The binder covers a mostly helical surface of a Tir chaperone (CesT) family protein from Halodesulfovibrio, where aromatic, leucine and methionine side chains lie among charged and polar ones. It is a 68-residue minibinder that meets this surface with three helices. All structures and binding effects here are inferred by computation rather than measured.

Target sequence: MDNHTIIQGVLKEFGKIIDLESLALNQDGSCKLMFDNELEINFELDQTTDSLFLISPVAVGNEKLFADALQLNLFWGELNGCRFILLGNTNVLALMRRIPVERFDLITLETELEKFLETVSVWKQAFENKLQEEQESASTSDQYMQNFMNRV

Starting binder sequence: ELEELLKDPENREIAEKEVKRFVRSLSRLASISGDLSPETVKNYQSWFYVFLVAKLKAHEKKRRRSIV

Computed backbone of the complex, before any changes:
């Protein structure tokens, strides 16, 4: 059974669960969903790696944020298995997670998607807060964080 | 803002776990890259602060929805 057929079967079953009967990969191996009217998730089948990728935009960036995102990619635990990427021909930072088709079934999709959505939601807010912090003086909050970290 | 969030014992437990994870992450980076400059550490701590606040706020939203 090829990768496209495997994913289509799982997406058909997932579509029944979330009441979206038209949920399917298109001919290019792509699918887009919107969760909670704000979280866009792109499913992208990559035949060269036998993987389904979950991709979601996080923030509009700049050179400073791009550098920060690259540094944050070493935070494996805080990214929960995701990585920051730059969407081509844009200034949009996104999070990406890889699911091997070998392990792809309904339970895995539900589990991985829930984790991915939570991670994206948290990091979207974190980037929003970072931009607000840079426009404001937040030194008092930084001191409280330093003191809390010293006591743990 | 963090100070207010940490008044909740559930939030404090989450924050302690995340701080332990963050400290391990910094130790791993120092092991790979050598000693990190104070400026680099401050930048990671700044990002950790906004991440932690976002995580605690997301947790509170899930808890409040579940009560309904």

Each round edits the current lead, which at first is the starting binder. Target residues are always marked as such, and all others are the binder's.

Problem: Does binding survive L6F+F22S+N43D intact?

Solution: No, it is predicted to weaken greatly. In helix 2, F22 rests against target F75 and M149, whereas serine only grazes the methionine. In helix 3, D43 loses the hydrogen bond to target D68, plausibly through charge repulsion. In helix 1, F6 keeps target F148 but leaves target Y144. Any of these losses could contribute, and the edits are dropped.

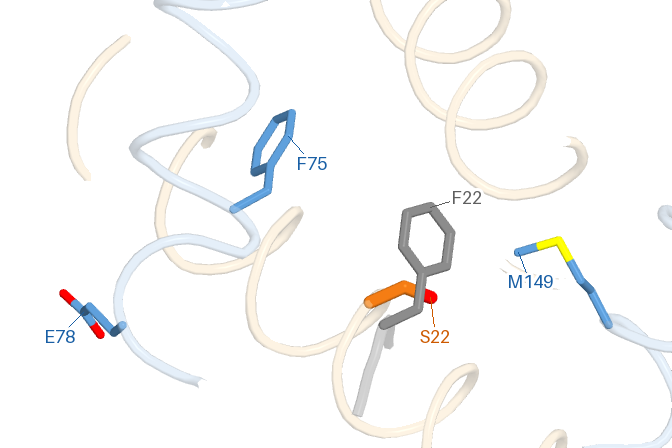
F22S is shown with the old side chain in gray, the new one in orange, and target F75, E78 and M149 in blue. These views use one predicted model apiece and draw its polar contacts as dashes; the text follows the consensus of the predictions, so the two can differ.

Problem: What is E16Q+F22L+K62G likely to do to binding?

Solution: The prediction is that it diminishes it, so the lead stands. L22 still meets target F75 but misses target M149, which suggests that the larger ring is better at spanning both. G62 gives up a salt bridge to target E118 and may loosen helix 3, while Q16 loses only faint contacts.

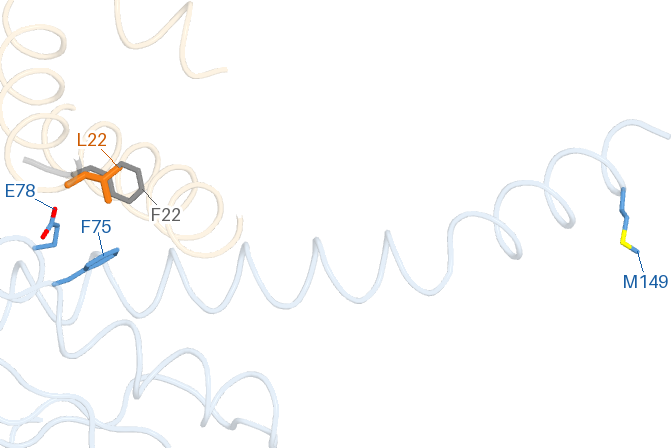
F22L is shown with target F75, E78 and M149.

Problem: Does Y49R+V53I+K62L make the binder bind the target better?

Solution: No, predicted binding stays about the same, and these helix 3 edits are not kept. R49 trades tyrosine's packing against target S141 and M145 for a salt bridge to target E133, while L62 loses the bridge to target E118. Gain and loss may cancel. I53, like valine, only brushes target N129.

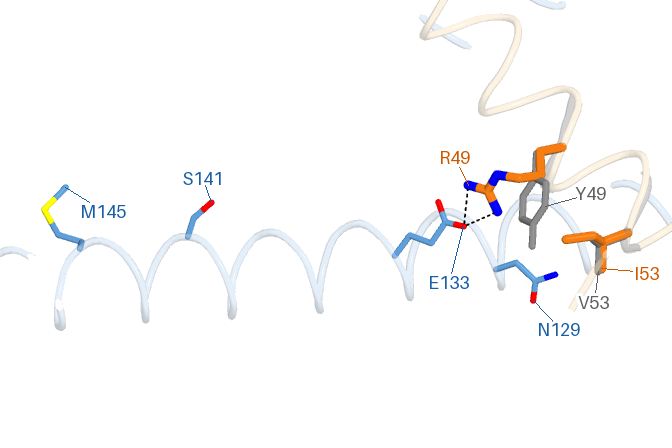
Y49R+V53I is shown with target N129, E133, S141 and M145.

Problem: Is S46Q+V50I favourable or unfavourable for binding?

Solution: Unfavourable, as modelled, and the pair is discarded. The short S46 hydrogen-bonds to target K130, a link the longer glutamine does not make. I50 holds on to target A126 and K130 but loses target N129. Both larger side chains may fit this stretch of helix 3 less well, though their effects cannot be separated.

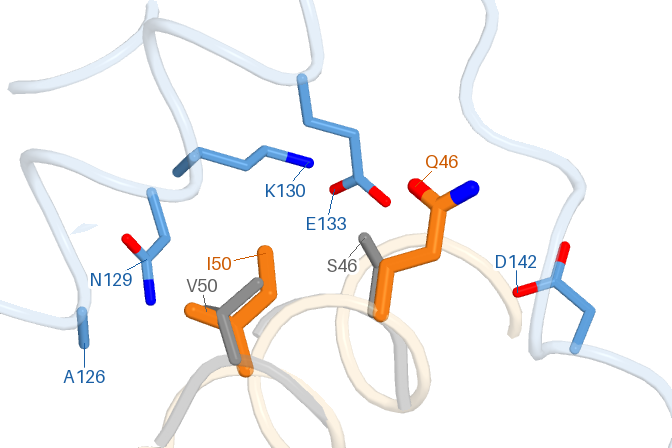
S46Q+V50I is shown with target A126, N129, K130 and D142.

Problem: Is R21K+L29Q+F51D positive, negative or null for affinity?

Solution: Strongly negative in the prediction, so the lead is unchanged. F51 in helix 3 lies against target E78, V122 and W123, while aspartate contacts target W76 and W123. Putting a negative charge into a largely nonpolar site beside a glutamate is probably costly. In helix 2, K21 loses arginine's hold on target G77 and E78, and Q29 keeps target L74 while adding target F75.

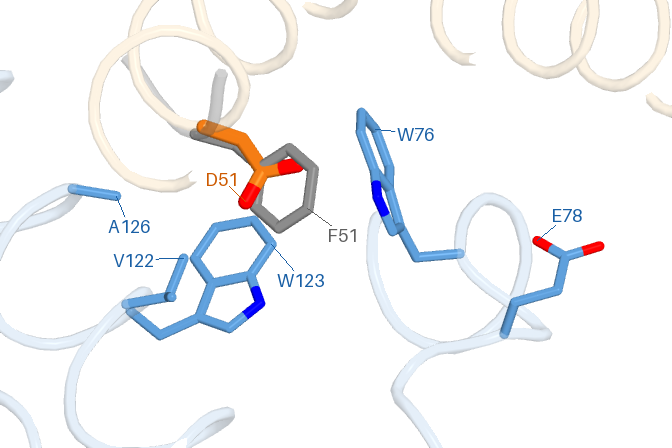
F51D is shown with target W76, E78, V122 and W123.

Problem: Does binding come through Y49R+V50P intact?

Solution: Yes, it is predicted to be about unchanged, and the lead stays. P50 retains valine's contacts with target A126, N129 and K130, reaches target E133, and adds a hydrogen bond from its backbone to target N129. R49 pairs with target E133. Meanwhile W47 slips off target W123, which may offset the gains.

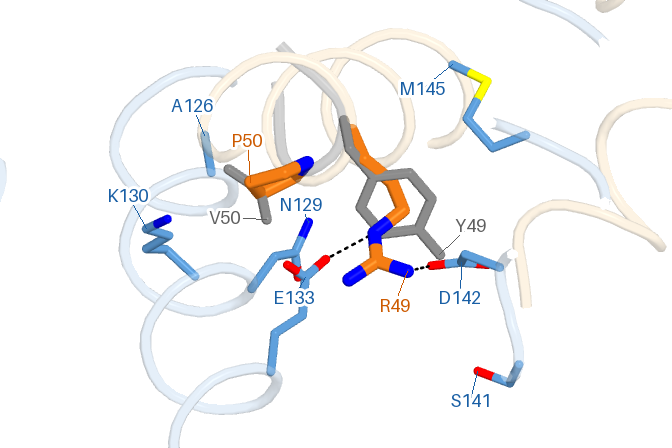
Y49R+V50P is shown with target A126, N129, K130, E133 and M145.

Problem: What effect is V19Y+R21K+V50L likely to have on binding?

Solution: Next to none is expected, and the edits are left behind. L50 covers the same residues as valine, and Y19 in helix 2 keeps target F148 and M149 but not target V152. K21 loses the hydrogen bond to the backbone of target G77. The links from S46 to target K130 and from K62 to target E118 also go, so none of these polar contacts looks essential.

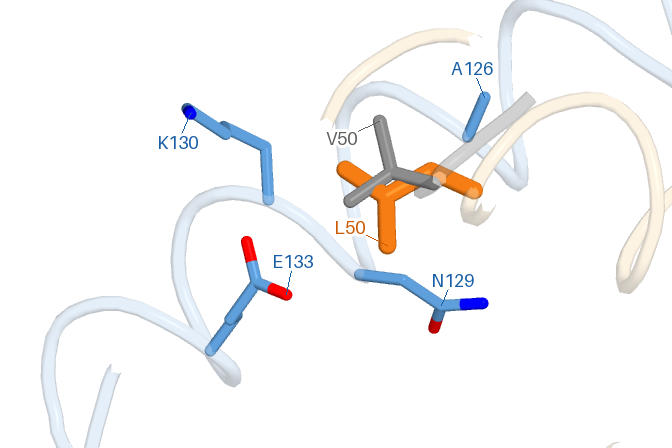
V50L is shown with target A126, N129, K130 and E133.

Problem: Does E3Y+R28I+W47V improve the binder's hold on the target?

Solution: No, it is predicted to bind far worse and is rejected. The variant cannot be placed reliably on the target, so only the old contacts offer clues. W47 nestles among target L65, L72, W123, F127 and K130 and hydrogen-bonds to target D68. Valine has neither the bulk nor the side-chain donor for that role. R28's bond to the backbone of target L74 and E3's contact with target Y144 may matter too.

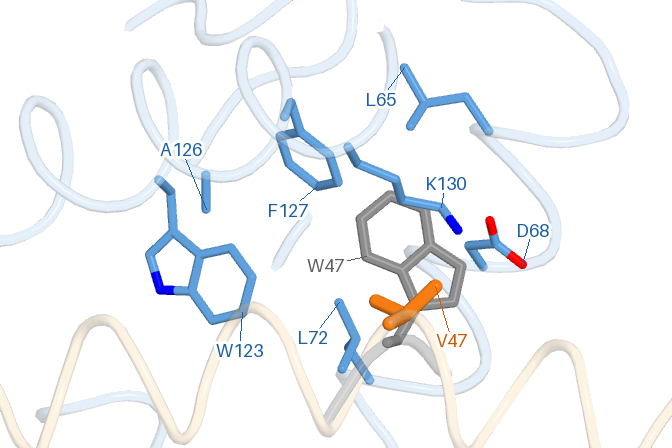
W47V is shown with target L65, D68, L72, W123, F127 and K130.

Problem: Does E3M+A15I+F48V count as favourable or unfavourable for binding?

Solution: Unfavourable, by the computation, so nothing carries forward. F48 in helix 3 leans on target M145, which the shorter valine no longer reaches, and M3 loses the contact with target Y144. I15 meets target F148 just as alanine does. Thinner coverage of this nonpolar target patch is a plausible cause.

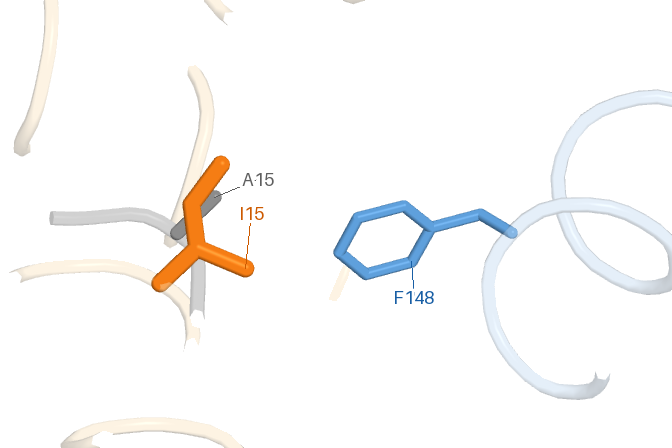
A15I is shown with target F148.

Problem: How does S25L+Y49R+A54G rate for affinity: positive, negative or null?

Solution: Negative is the prediction, and the lead holds. The methyl group of A54 fits against target V122, Q125 and A126. Glycine leaves little of that contact and may also destabilise helix 3. L25 stays on target F75, although nearby R28 loses target W76. Salt bridges from R49 to target E133 and D142 do not rescue the combination.

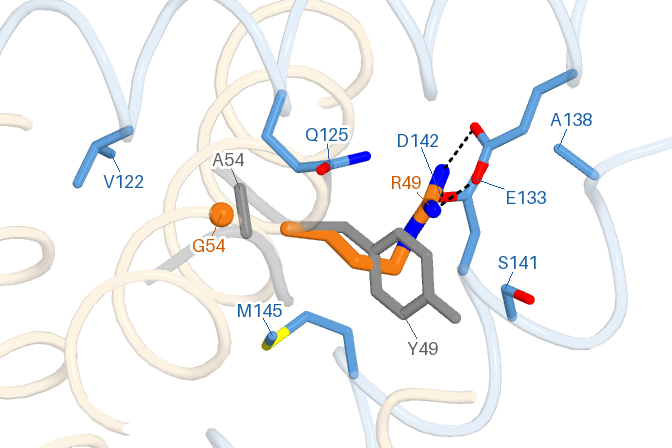
Y49R+A54G is shown with target V122, Q125, E133, D142 and M145.

Problem: Does binding survive L2R+E16R+K20N intact?

Solution: No, it weakens in the model, and the edits are set aside. L2 in helix 1 sits against target Y144 and M145, a greasy surface that probably suits leucine better than a charged group, and R2 makes no lasting contact. In helix 2, R16 and N20 lose only glancing contacts around target V152, though they could still contribute.

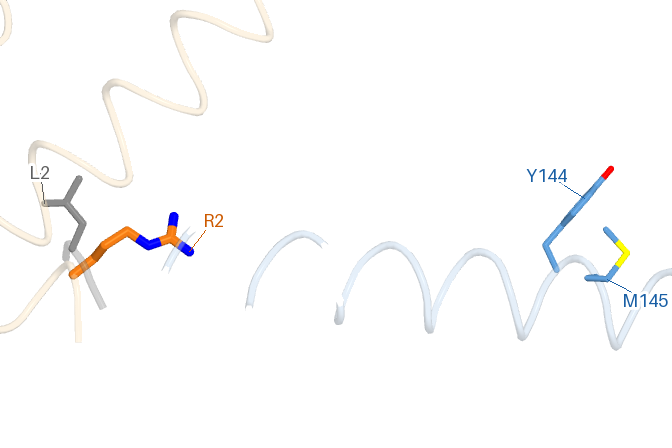
L2R is shown with target Y144 and M145.

Problem: What is S25N+V53I likely to do to binding?

Solution: Likely nothing, according to the prediction, so the lead remains. N25 keeps the contact with target F75 and adds a hydrogen bond to target E78. Such a bond may earn little because both partners must give up water to form it. I53 again only skims target N129.

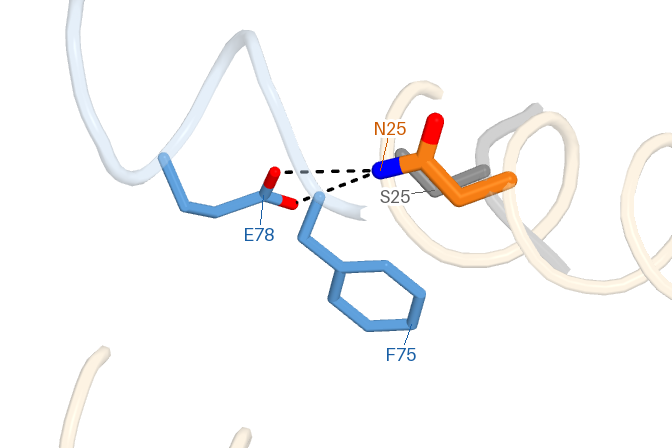
S25N is shown with target F75 and E78.

Problem: Does R21Y+N43R make the binder bind better?

Solution: No, it is expected to bind worse and is not adopted. R43 gains a salt bridge to target D68 and a hydrogen bond to target Q71, but its neighbour Y44 loses a bond to that glutamine's backbone. Y21 lets go of target G77, a loss that is tolerated in the round with V19Y+R21K+V50L. The contacts do not clearly explain this result.

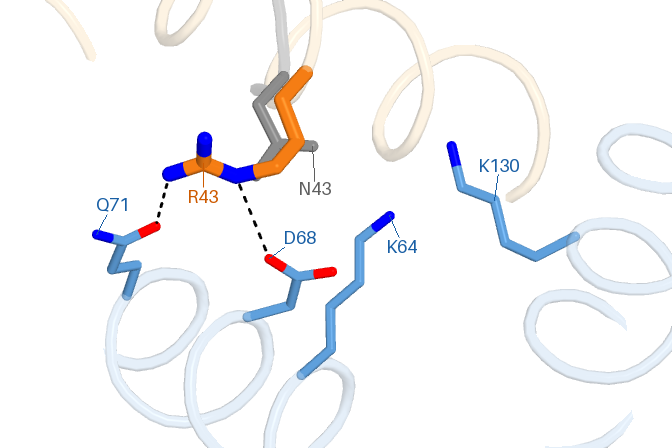
N43R is shown with target K64, D68, Q71 and K130.

Problem: Is K42R+V50P+A58Y favourable or unfavourable for binding?

Solution: Favourable, as predicted, and all three helix 3 edits enter the current lead. A58 hardly reaches target V122, whereas tyrosine lies across target E118, S121 and V122. P50 again adds target E133 and the backbone bond to target N129, while R42 has no stable partner. H59 also bonds to target E118 as K62 releases it. Since V50P is neutral alongside Y49R, the new ring is a tempting explanation, but no variant isolates it.

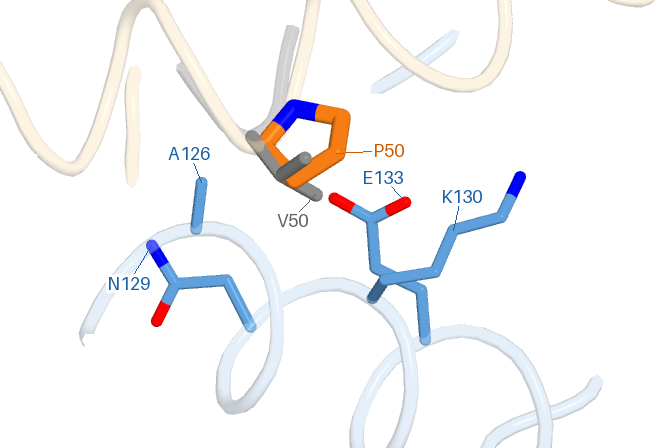
V50P is shown with target A126, N129, K130 and E133.

Problem: Is K17R+Y49R positive, negative or null for affinity?

Solution: Null, as far as the prediction goes, so neither edit is taken up. Position 17 in helix 2 has no settled target contact with either side chain. In the current lead, Y49 touches target E133, S141 and M145. Arginine bridges to the glutamate and keeps the methionine but loses the serine, apparently an even trade.

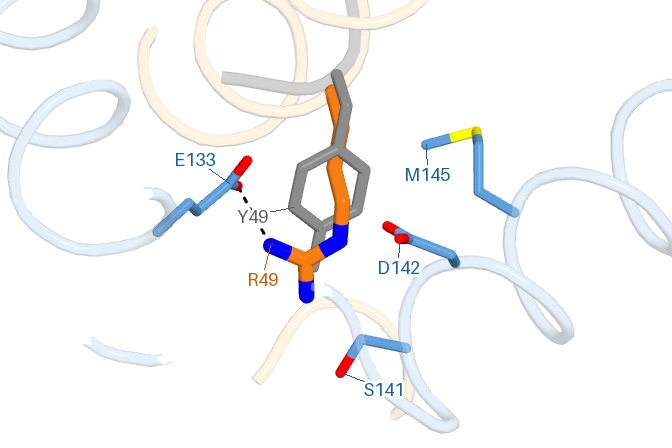
Y49R is shown with target E133, S141, D142 and M145.

Problem: Does binding remain intact after L2N+L29K?

Solution: No, it is computed to weaken, and the current lead stands. N2 abandons target Y144 and M145, just as arginine does there. K29 hydrogen-bonds to the backbone of target L74, but R28 loses its own bond to that residue, and S25 parts from target F75 and E78. Lost packing in helix 1, disturbance along helix 2, or both could be responsible.

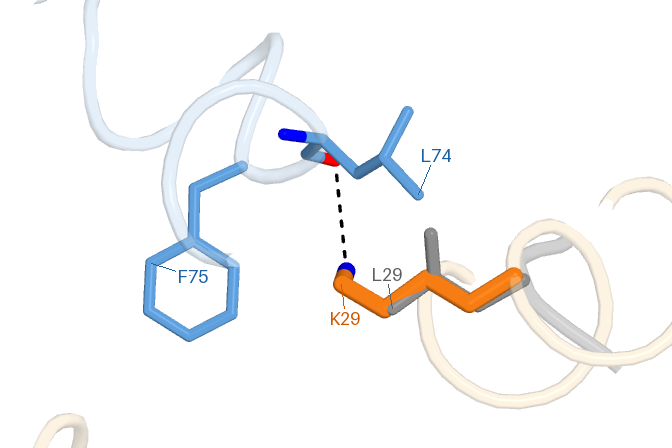
L29K is shown with target L74 and F75.

Problem: How is Y49R+Y58F likely to affect binding?

Solution: Hardly at all, in the model, and the lead is retained. F58 covers target E118, S121 and V122 as tyrosine does, suggesting that the ring supplies this contact and the hydroxyl is dispensable. R49 forms its salt bridge to target E133, here with a hydrogen bond to target S141.

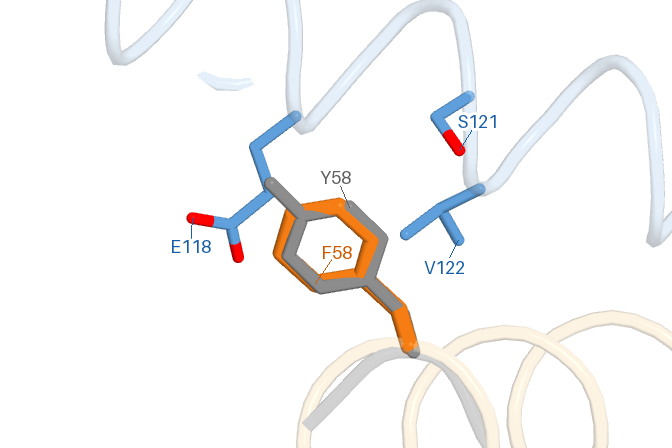
Y58F is shown with target E118, S121 and V122.

Problem: Does L29V+Y49R make the binder bind the target better?

Solution: Yes, predicted binding goes up, and both edits join the current lead. V29 contacts target F75 as well as target L74. Glutamine and lysine also reach both, so any advantage of valine may lie in being compact and nonpolar. R49 keeps all of tyrosine's packing while bridging to target E133, and N43 gains a hydrogen bond to target K64. Y49R brings no gain in its other combinations, which points to L29V or the pairing without settling it.

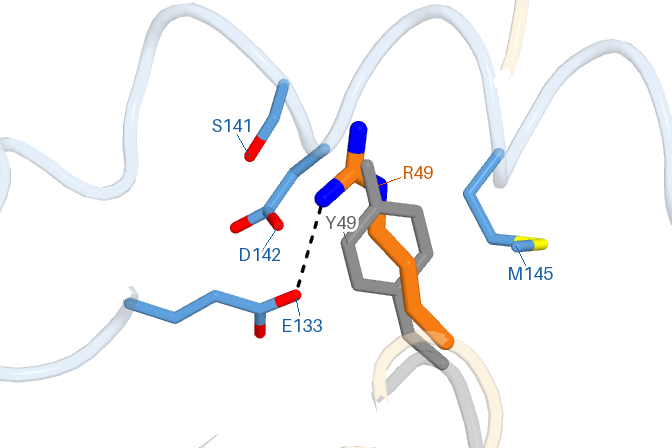
Y49R is shown with target E133, S141, D142 and M145.

This lead, carrying L29V+K42R+Y49R+V50P+A58Y, is the best design overall. It is predicted to bind better than the starting binder, and its interface is modelled with confidence.

Final binder sequence: ELEELLKDPENREIAEKEVKRFVRSLSRVASISGDLSPETVRNYQSWFRPFLVAKLKYHEKKRRRSIV

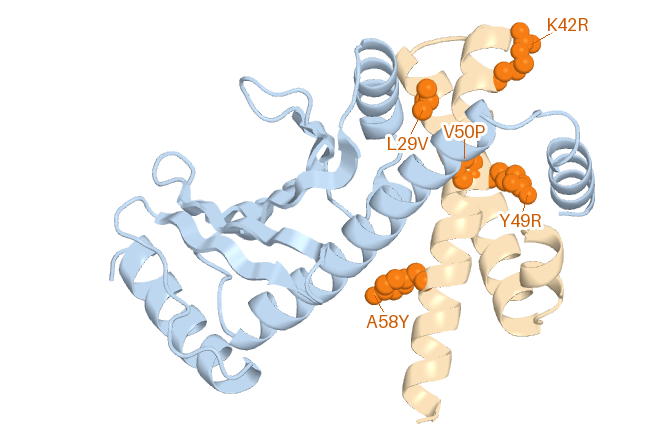
The whole final complex shows the target in pale blue and the binder in pale orange, with side chains that differ from the start as orange spheres.

The predictions favour an interface built around large aromatic side chains. W47 fills the site around target L72, W123 and F127 while bonding to target D68, F51 lies on target V122 and W123, and F22 spans target F75 and M149. L2, L6 and F48 add nonpolar cover over target Y144, M145 and F148. Every round that replaces one of these binder residues fares worse, although always with other edits present.

Around that core, the favoured design has a compact nonpolar valine at position 29, proline at 50, alanine at 54 and an aromatic ring at 58, where tyrosine and phenylalanine look alike. Asparagine at 43 offers hydrogen bonds to target K64, D68 and Q71, and arginine at 49 suits target E133, with no clear benefit of its own. Positions 17 and 53 appear to accept conservative edits, and the salt bridge from 62 seems optional.

The predictions argue against shrinking the core aromatics, putting polar or charged groups at 2, 29 or 51, placing an acid opposite target D68, and introducing glycine into helix 3. They favour keeping and extending close nonpolar packing, since an added salt bridge or hydrogen bond often brings no computed gain in binding.